# Fitting a nanobody to an Entamoeba Sm protein

An isoleucine on one strand of the target, an Sm domain-containing protein from Entamoeba, offered its backbone for hydrogen bonding beside a patch of hydrophobic side chains. The starting binder, a nanobody of 126 residues, was modelled against this surface. Nothing here was measured: every structure and every effect on binding is a prediction.

Target sequence: MDKQLPTQILLEWINTKVWIILKSQREFVGIMKGIDEYTNIILQDCIEYEIKDNKENYQTQHKLILVSGNGIDMISKGEKTDL

Starting nanobody: EVQLVESGGGLVQAGDSLRLSCTASGRNLSIEIAAWFRQAPGKEREFVSVIDVSDGITDYADSVRGRFSISADSAKNTVYLQMNSLKPEDTAVYYCAVVLTGPEGVEDGLPGKLHWGQGTQVTVSS

The two are predicted to dock like this:
Amino acid sequence: MDKQLPTQILLEWINTKVWIILKSQREFVGIMKGIDEYTNIILQDCIEYEIKDNKENYQTQHKLILVSGNGIDMISKGEKTDL
Amino acid sequence: EVQLVESGGGLVQAGDSLRLSCTASGRNLSIEIAAWFRQAPGKEREFVSVIDVSDGITDYADSVRGRFSISADSAKNTVYLQMNSLKPEDTAVYYCAVVLTGPEGVEDGLPGKLHWGQGTQVTVSS
């Protein structure tokens, strides 16, 4: 389906948990607190997931972080689900 | 309408300090979240610092952690960036970006839009 939604629809997801996948395959799960027209997104209480060195998962916690819109592949409402 | 005014930039020497301010003006609005970004010539705009005004939680880019401090004065609708131990690589135009609350701060009743300032120049000579 759609991997990236128009900004006006994404504004309805403010204060909800979202799952963001970057083109680099890094993933972020956190509460969306801000977004601009370029899909730069501020997340609160974020967990970053990164697969390193052939399938090792790293998790990093961020109390507040900005995710650059240029690298986003997918934004989904809700928790991370297994693929 | 919302206006963001940055101030406090200037030309300084390495090791000096500067304090940047960003004030949101408009009726019936407050800053919920504020961030500072910077853009050096020929580079993309990069994150510097962010604060959630409601609980005071902050974060910083690694390149400025320990040297820069973000704070807010809710009564004045103003966010500050205290920049200590400045280095030539901190030279950039600094932009504030804010998420606002209140009737004048939200678009179509939907909070969460980032509003950007016009930028203030910081130049650090060696």

Numbering runs sequentially along each chain and follows no antibody scheme. That isoleucine was the target's Ile35, and the binder's CDR3 loop bonded to it backbone to backbone through Gly112 and Leu114. Binder residues in CDR1, CDR2 and the framework lay against the target's Ile42, Leu64 and Leu66. Each round made one edit to the baseline, the best design up to that point.

## Round 1: proline 111 to glycine

Changing proline 111 to glycine in CDR3 was predicted to be harmless. The proline had only grazed the target's Leu11 and Ile14, and glycine still brushed Leu11. Neighboring contacts were reshuffled without net benefit, so the rigid ring seemed dispensable. The baseline stayed as it was.

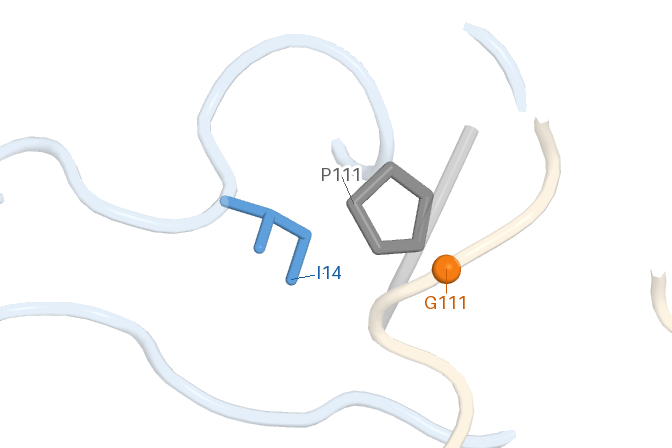
Proline 111 to glycine near the target's Ile14, with the old side chain gray, the new one orange and target residues blue. Dashes in these pictures mark polar contacts in a single prediction; the discussion ignores those that don't recur across predictions.

## Round 2: isoleucine 51 to leucine

Predicted affinity held level when isoleucine 51 was changed to leucine in CDR2. Both isomers made only glancing contact with the target's Leu64, so moving the branch point probably mattered little. The edit was not kept.

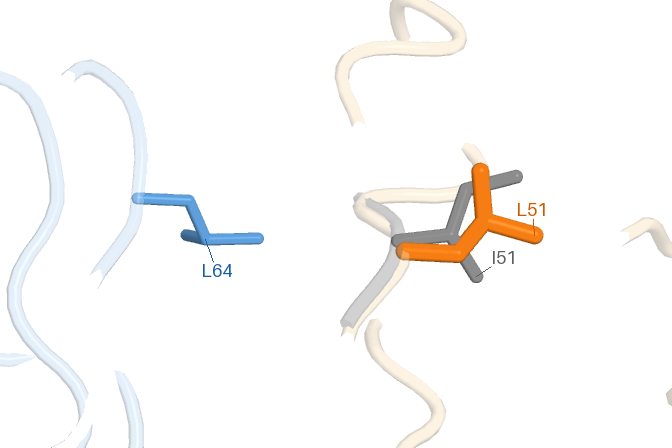
Isoleucine 51 to leucine, beside the target's Leu64.

## Round 3: valine 50 to leucine

Editing valine 50 to leucine, also in CDR2, gave a better predicted binder, which became the baseline. Both residues rested against the target's Leu64, so the contacts alone did not explain the gain. Leucine reaches one carbon farther and may have filled this hydrophobic space more snugly.

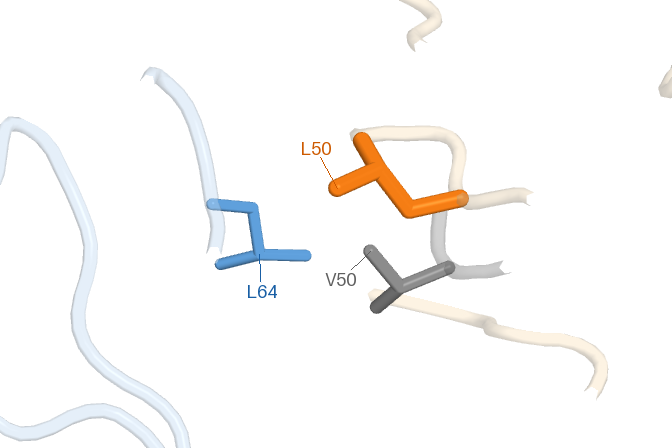
Valine 50 to leucine, beside the target's Leu64.

## Round 4: glycine 105 to alanine

The edit of glycine 105 to alanine in CDR3 was computed to be neutral. Neither residue had lasting contact with the target. The binder's Leu50 picked up the target's Ile42, but without apparent benefit, and glycine was retained.

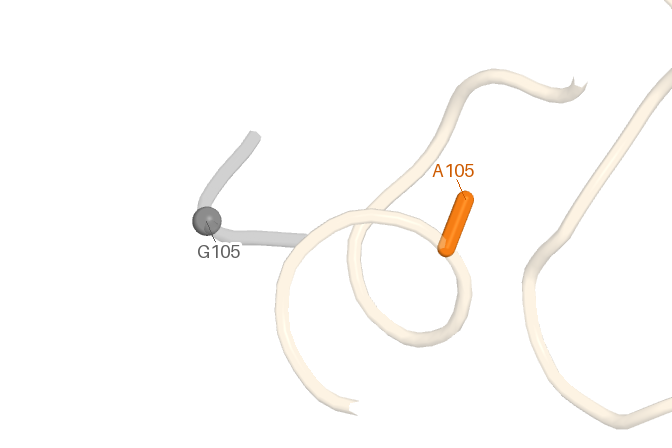
Glycine 105 to alanine, with the old binder laid onto the new pose and no target residue close enough to draw.

## Round 5: glycine 112 to serine

Changing glycine 112 to serine in CDR3 was predicted to impair binding. Glycine's backbone hydrogen bond to the target's Ile35 disappeared, and serine leaned on Ile14 instead. A new contact between the binder's Val99 and the target's Lys33 did not compensate. Lacking a side chain, glycine can approach closely and adopt unusual backbone angles, and either property may have enabled the bond. The edit was dropped.

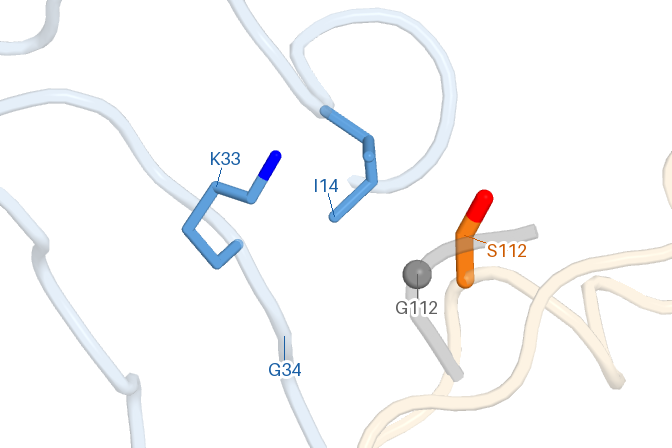
Glycine 112 to serine, with the target's Ile14, Lys33 and Gly34.

## Round 6: aspartate 52 to histidine

In CDR2, aspartate 52 to histidine left predicted affinity about the same. Aspartate had hydrogen-bonded to the target's Gln44, which histidine merely skimmed. The bond evidently added little, perhaps because water could satisfy these polar groups equally well. Aspartate stayed.

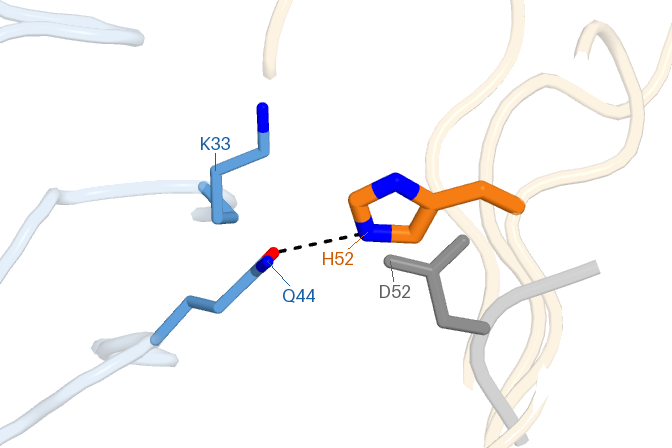
Aspartate 52 to histidine, with the target's Lys33 and Gln44.

## Round 7: lysine 113 to tyrosine

Lysine 113 to tyrosine, in CDR3, was computed to be neither favorable nor unfavorable. Lysine had lightly touched the target's Leu11 and Ile35, whereas the aromatic ring settled against Thr7, Leu11 and Asp36. The extra contact brought no clear reward, and the baseline was unchanged.

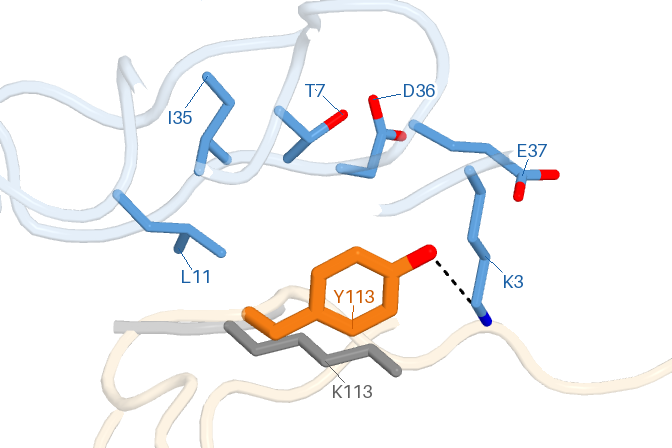
Lysine 113 to tyrosine, among target residues including Thr7, Leu11, Ile35 and Asp36.

## Round 8: leucine 114 to histidine

Changing leucine 114 to histidine in CDR3 was predicted to be severely harmful, and the edit was discarded. Leucine had bonded to the backbone of the target's Ile35 while nestling against Ile35 and Ile42. With histidine, the complex could not be modelled reliably, so its contacts were unknown. A rigid polar ring plausibly suited this greasy spot poorly.

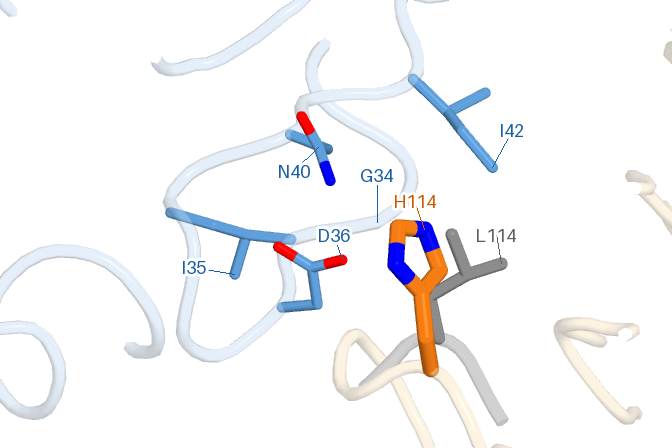
Leucine 114 to histidine, with the target's Ile35, Asp36 and Ile42.

## Round 9: leucine 114 to methionine

Predicted affinity rose when leucine 114 was changed to methionine. The new residue preserved the backbone bond and the contacts with the target's Ile35 and Ile42, and also lay against Gly34 and Asp36. The binder's Leu50 reached Ile42 as well. Hydrophobic like leucine but unbranched and flexible, methionine may have followed the strand's surface more closely. This design became the baseline.

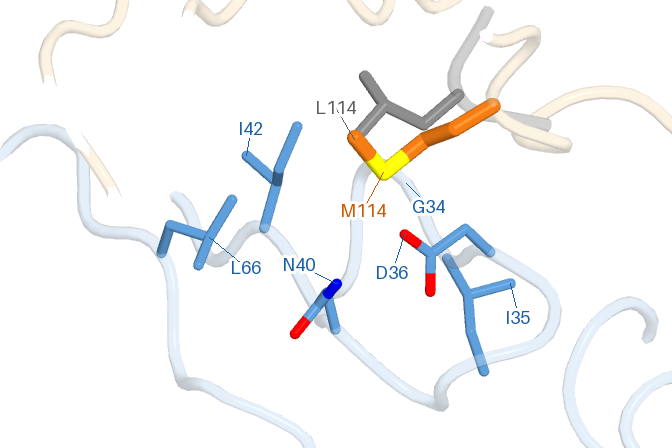
Leucine 114 to methionine, among target residues including Gly34, Ile35, Asp36 and Ile42.

## Round 10: leucine 50 to tryptophan

Leucine 50 to tryptophan produced a far poorer predicted binder. Leucine by now touched the target's Ile42, Leu64 and Ile65, while tryptophan kept only Leu64. Despite some new contacts elsewhere, the binder's Ile33 lost Ile42, its Phe47 lost Leu66, and its Glu44 lost a hydrogen bond to Asn70. The double ring was probably too bulky for its neighbors to stay seated, and leucine remained.

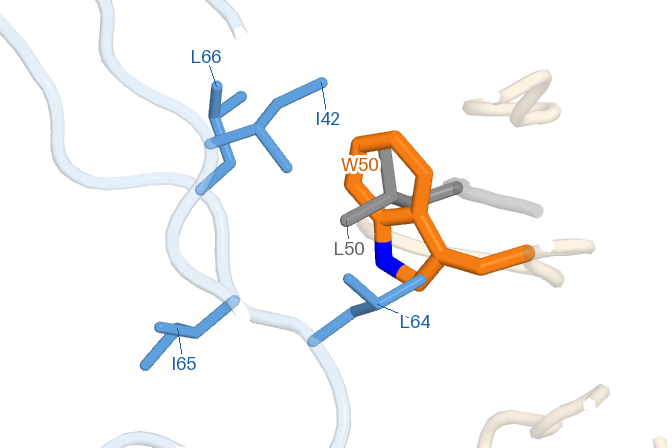
Leucine 50 to tryptophan, with the target's Ile42, Leu64, Ile65 and Leu66.

## Round 11: leucine 110 to threonine

Replacing leucine 110 with threonine in CDR3 was predicted to be harmless. Leucine had rested on Leu11 in the target's helix, and the shorter, more polar threonine hardly reached it. That hydrophobic contact appeared to carry little weight. The edit was not adopted.

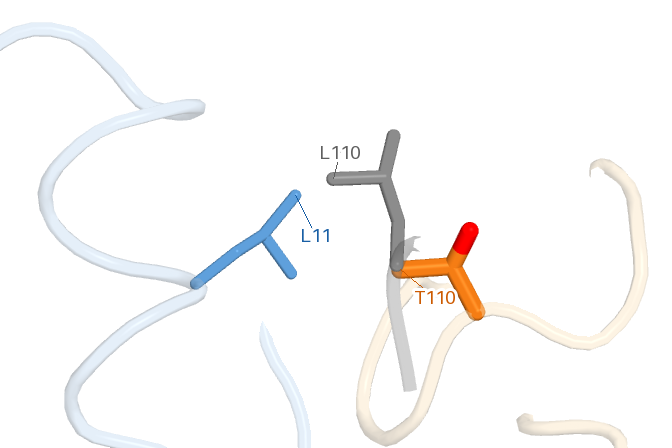
Leucine 110 to threonine, beside the target's Leu11.

## Round 12: aspartate 59 to serine

Predicted binding barely moved with aspartate 59 to serine in CDR2. Aspartate had brushed the target's Leu64 and Ile65, and serine brushed only Leu64. The negative charge seemed unimportant at this fringe of the interface, and the baseline stood.

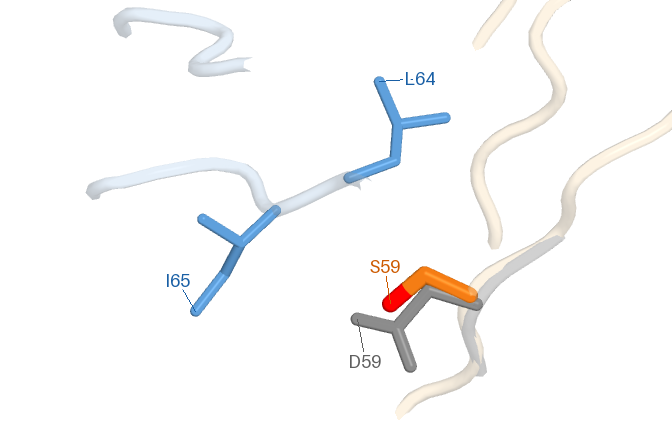
Aspartate 59 to serine, near the target's Leu64 and Ile65.

## Round 13: leucine 50 to phenylalanine

The edit of leucine 50 to phenylalanine was computed to be unfavorable. Like tryptophan, it kept the target's Leu64 but gave up Ile42 and Ile65. The binder shifted, gaining some contacts but losing its Glu32 salt bridge to Lys33, its Ile33 contact with Ile42 and its Glu44 bond to Asn70. Together, the variants suggested a space that leucine filled better than valine and that aromatic rings overfilled. Leucine was kept.

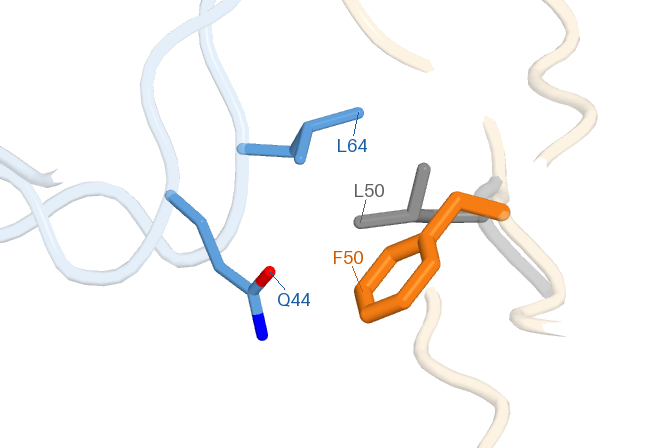
Leucine 50 to phenylalanine near the target's Gln44 and Leu64, with the old binder laid onto the new pose.

## Round 14: isoleucine 33 to phenylalanine

Changing isoleucine 33 to phenylalanine in CDR1 was predicted to improve binding. The ring retained contact with the target's Lys33 and Ile42 and extended to Leu64. In addition, the binder's Leu50 met Leu66 and its Asp52 met Leu64. Broader coverage of the hydrophobic patch apparently outweighed the loss of the salt bridge between the binder's Glu32 and the target's Lys33. The edit entered the baseline.

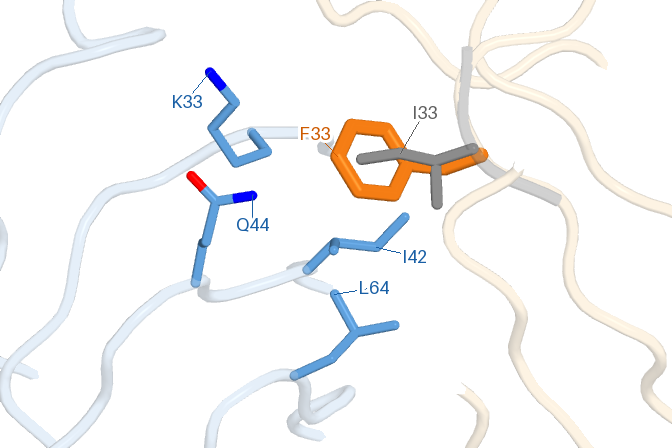
Isoleucine 33 to phenylalanine, with the target's Lys33, Ile42, Gln44 and Leu64.

## Round 15: aspartate 108 to arginine

Aspartate 108 to arginine, in CDR3, had no clear effect on predicted affinity. Neither side chain engaged the target consistently, which probably explained why even a charge reversal was tolerated. It was not carried forward.

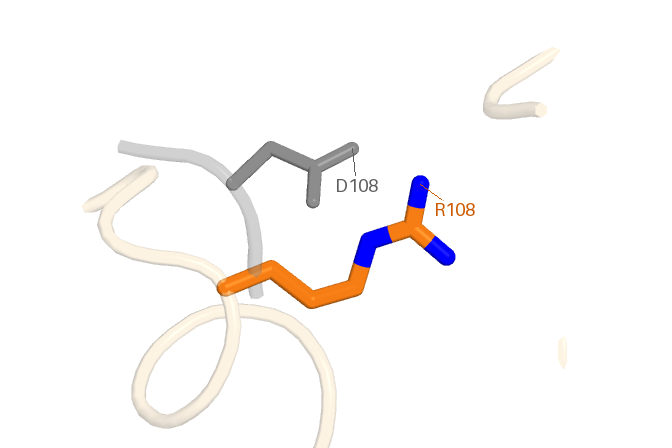
Aspartate 108 to arginine, with no target residue close enough to draw.

## Round 16: glycine 112 to tryptophan

Predicted affinity fell sharply when glycine 112 was changed to tryptophan. As with serine, the residue lay against the target's Ile14 and the backbone bond to Ile35 was gone. A large hydrophobic surface was apparently no substitute for close backbone pairing, so glycine stayed.

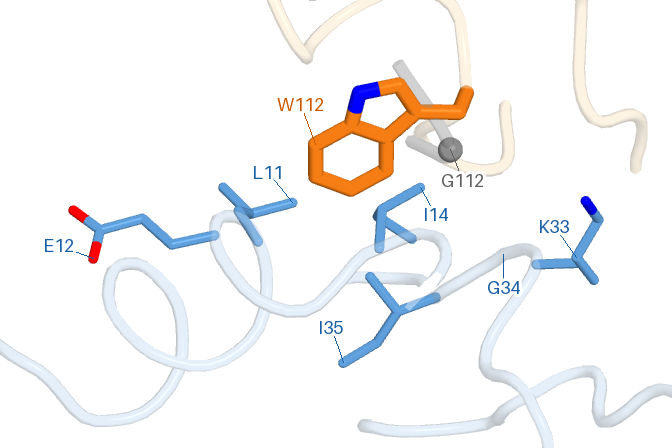
Glycine 112 to tryptophan, among target residues including Leu11, Ile14, Gly34 and Ile35.

## Round 17: leucine 29 to isoleucine

In CDR1, leucine 29 to isoleucine gave an equivalent predicted binder. Neither residue made persistent contact with the target, so the swap had little to act on. The baseline did not change.

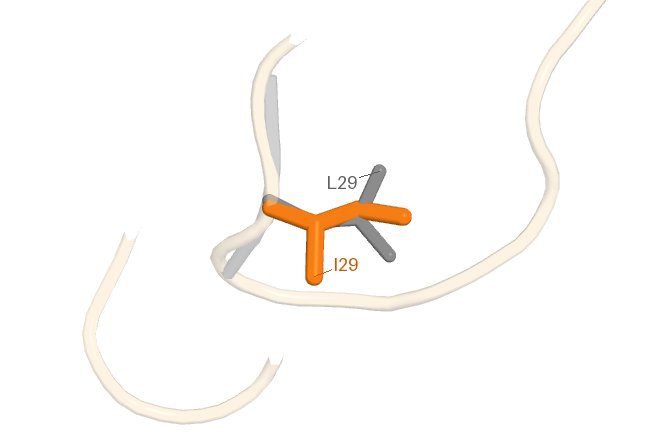
Leucine 29 to isoleucine, with no target residue close enough to draw.

## Round 18: glycine 112 to isoleucine

Changing glycine 112 to isoleucine was computed to be strongly unfavorable and was rejected. Isoleucine only grazed the target's Leu11, Ile14, Lys33, Gly34 and Ile35, and the backbone bond was again missing. Every side chain tried here broke that bond, and the bulky ones cost most, suggesting there was little room for any.

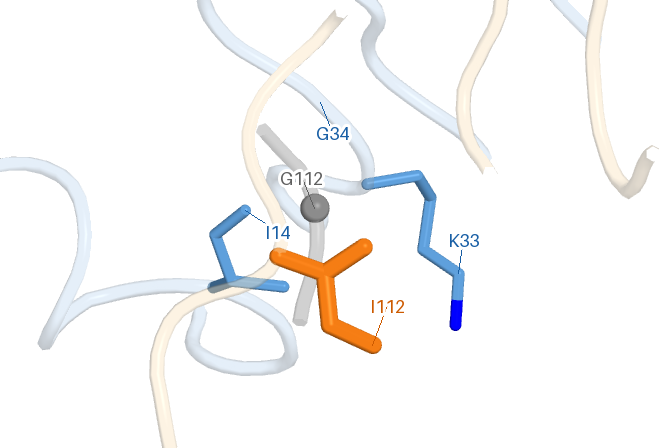
Glycine 112 to isoleucine, with the target's Ile14, Lys33 and Gly34.

## What this target wants from a binder

The best design combined valine 50 to leucine, leucine 114 to methionine and isoleucine 33 to phenylalanine. It was a far better predicted binder than the starting nanobody, and its interface was modelled with confidence.

Final nanobody: EVQLVESGGGLVQAGDSLRLSCTASGRNLSIEFAAWFRQAPGKEREFVSLIDVSDGITDYADSVRGRFSISADSAKNTVYLQMNSLKPEDTAVYYCAVVLTGPEGVEDGLPGKMHWGQGTQVTVSS

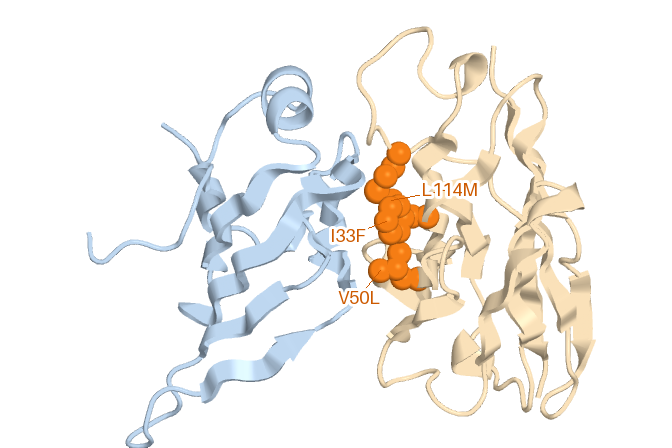
The whole final complex, with the target pale blue, the binder pale orange and the side chains that differ from the start shown as orange spheres.

The predictions favored backbone pairing with the target's Ile35, supplied by glycine at binder position 112 and a flexible hydrophobic residue, preferably methionine, at 114. They also favored close coverage of the target's Ile42, Leu64 and Leu66, with a medium-sized leucine at binder position 50 and an aromatic phenylalanine at 33. Around this core, the framework's Phe37 and Phe47 lay on Leu66, while its Glu44 and Trp116 hydrogen-bonded to Asn70 and Asp36, though none of these was tested by an edit.

Peripheral contacts and distant charges made little predicted difference. The choices the predictions argued against were a side chain at 112, a polar ring such as histidine at 114, and an aromatic ring at 50.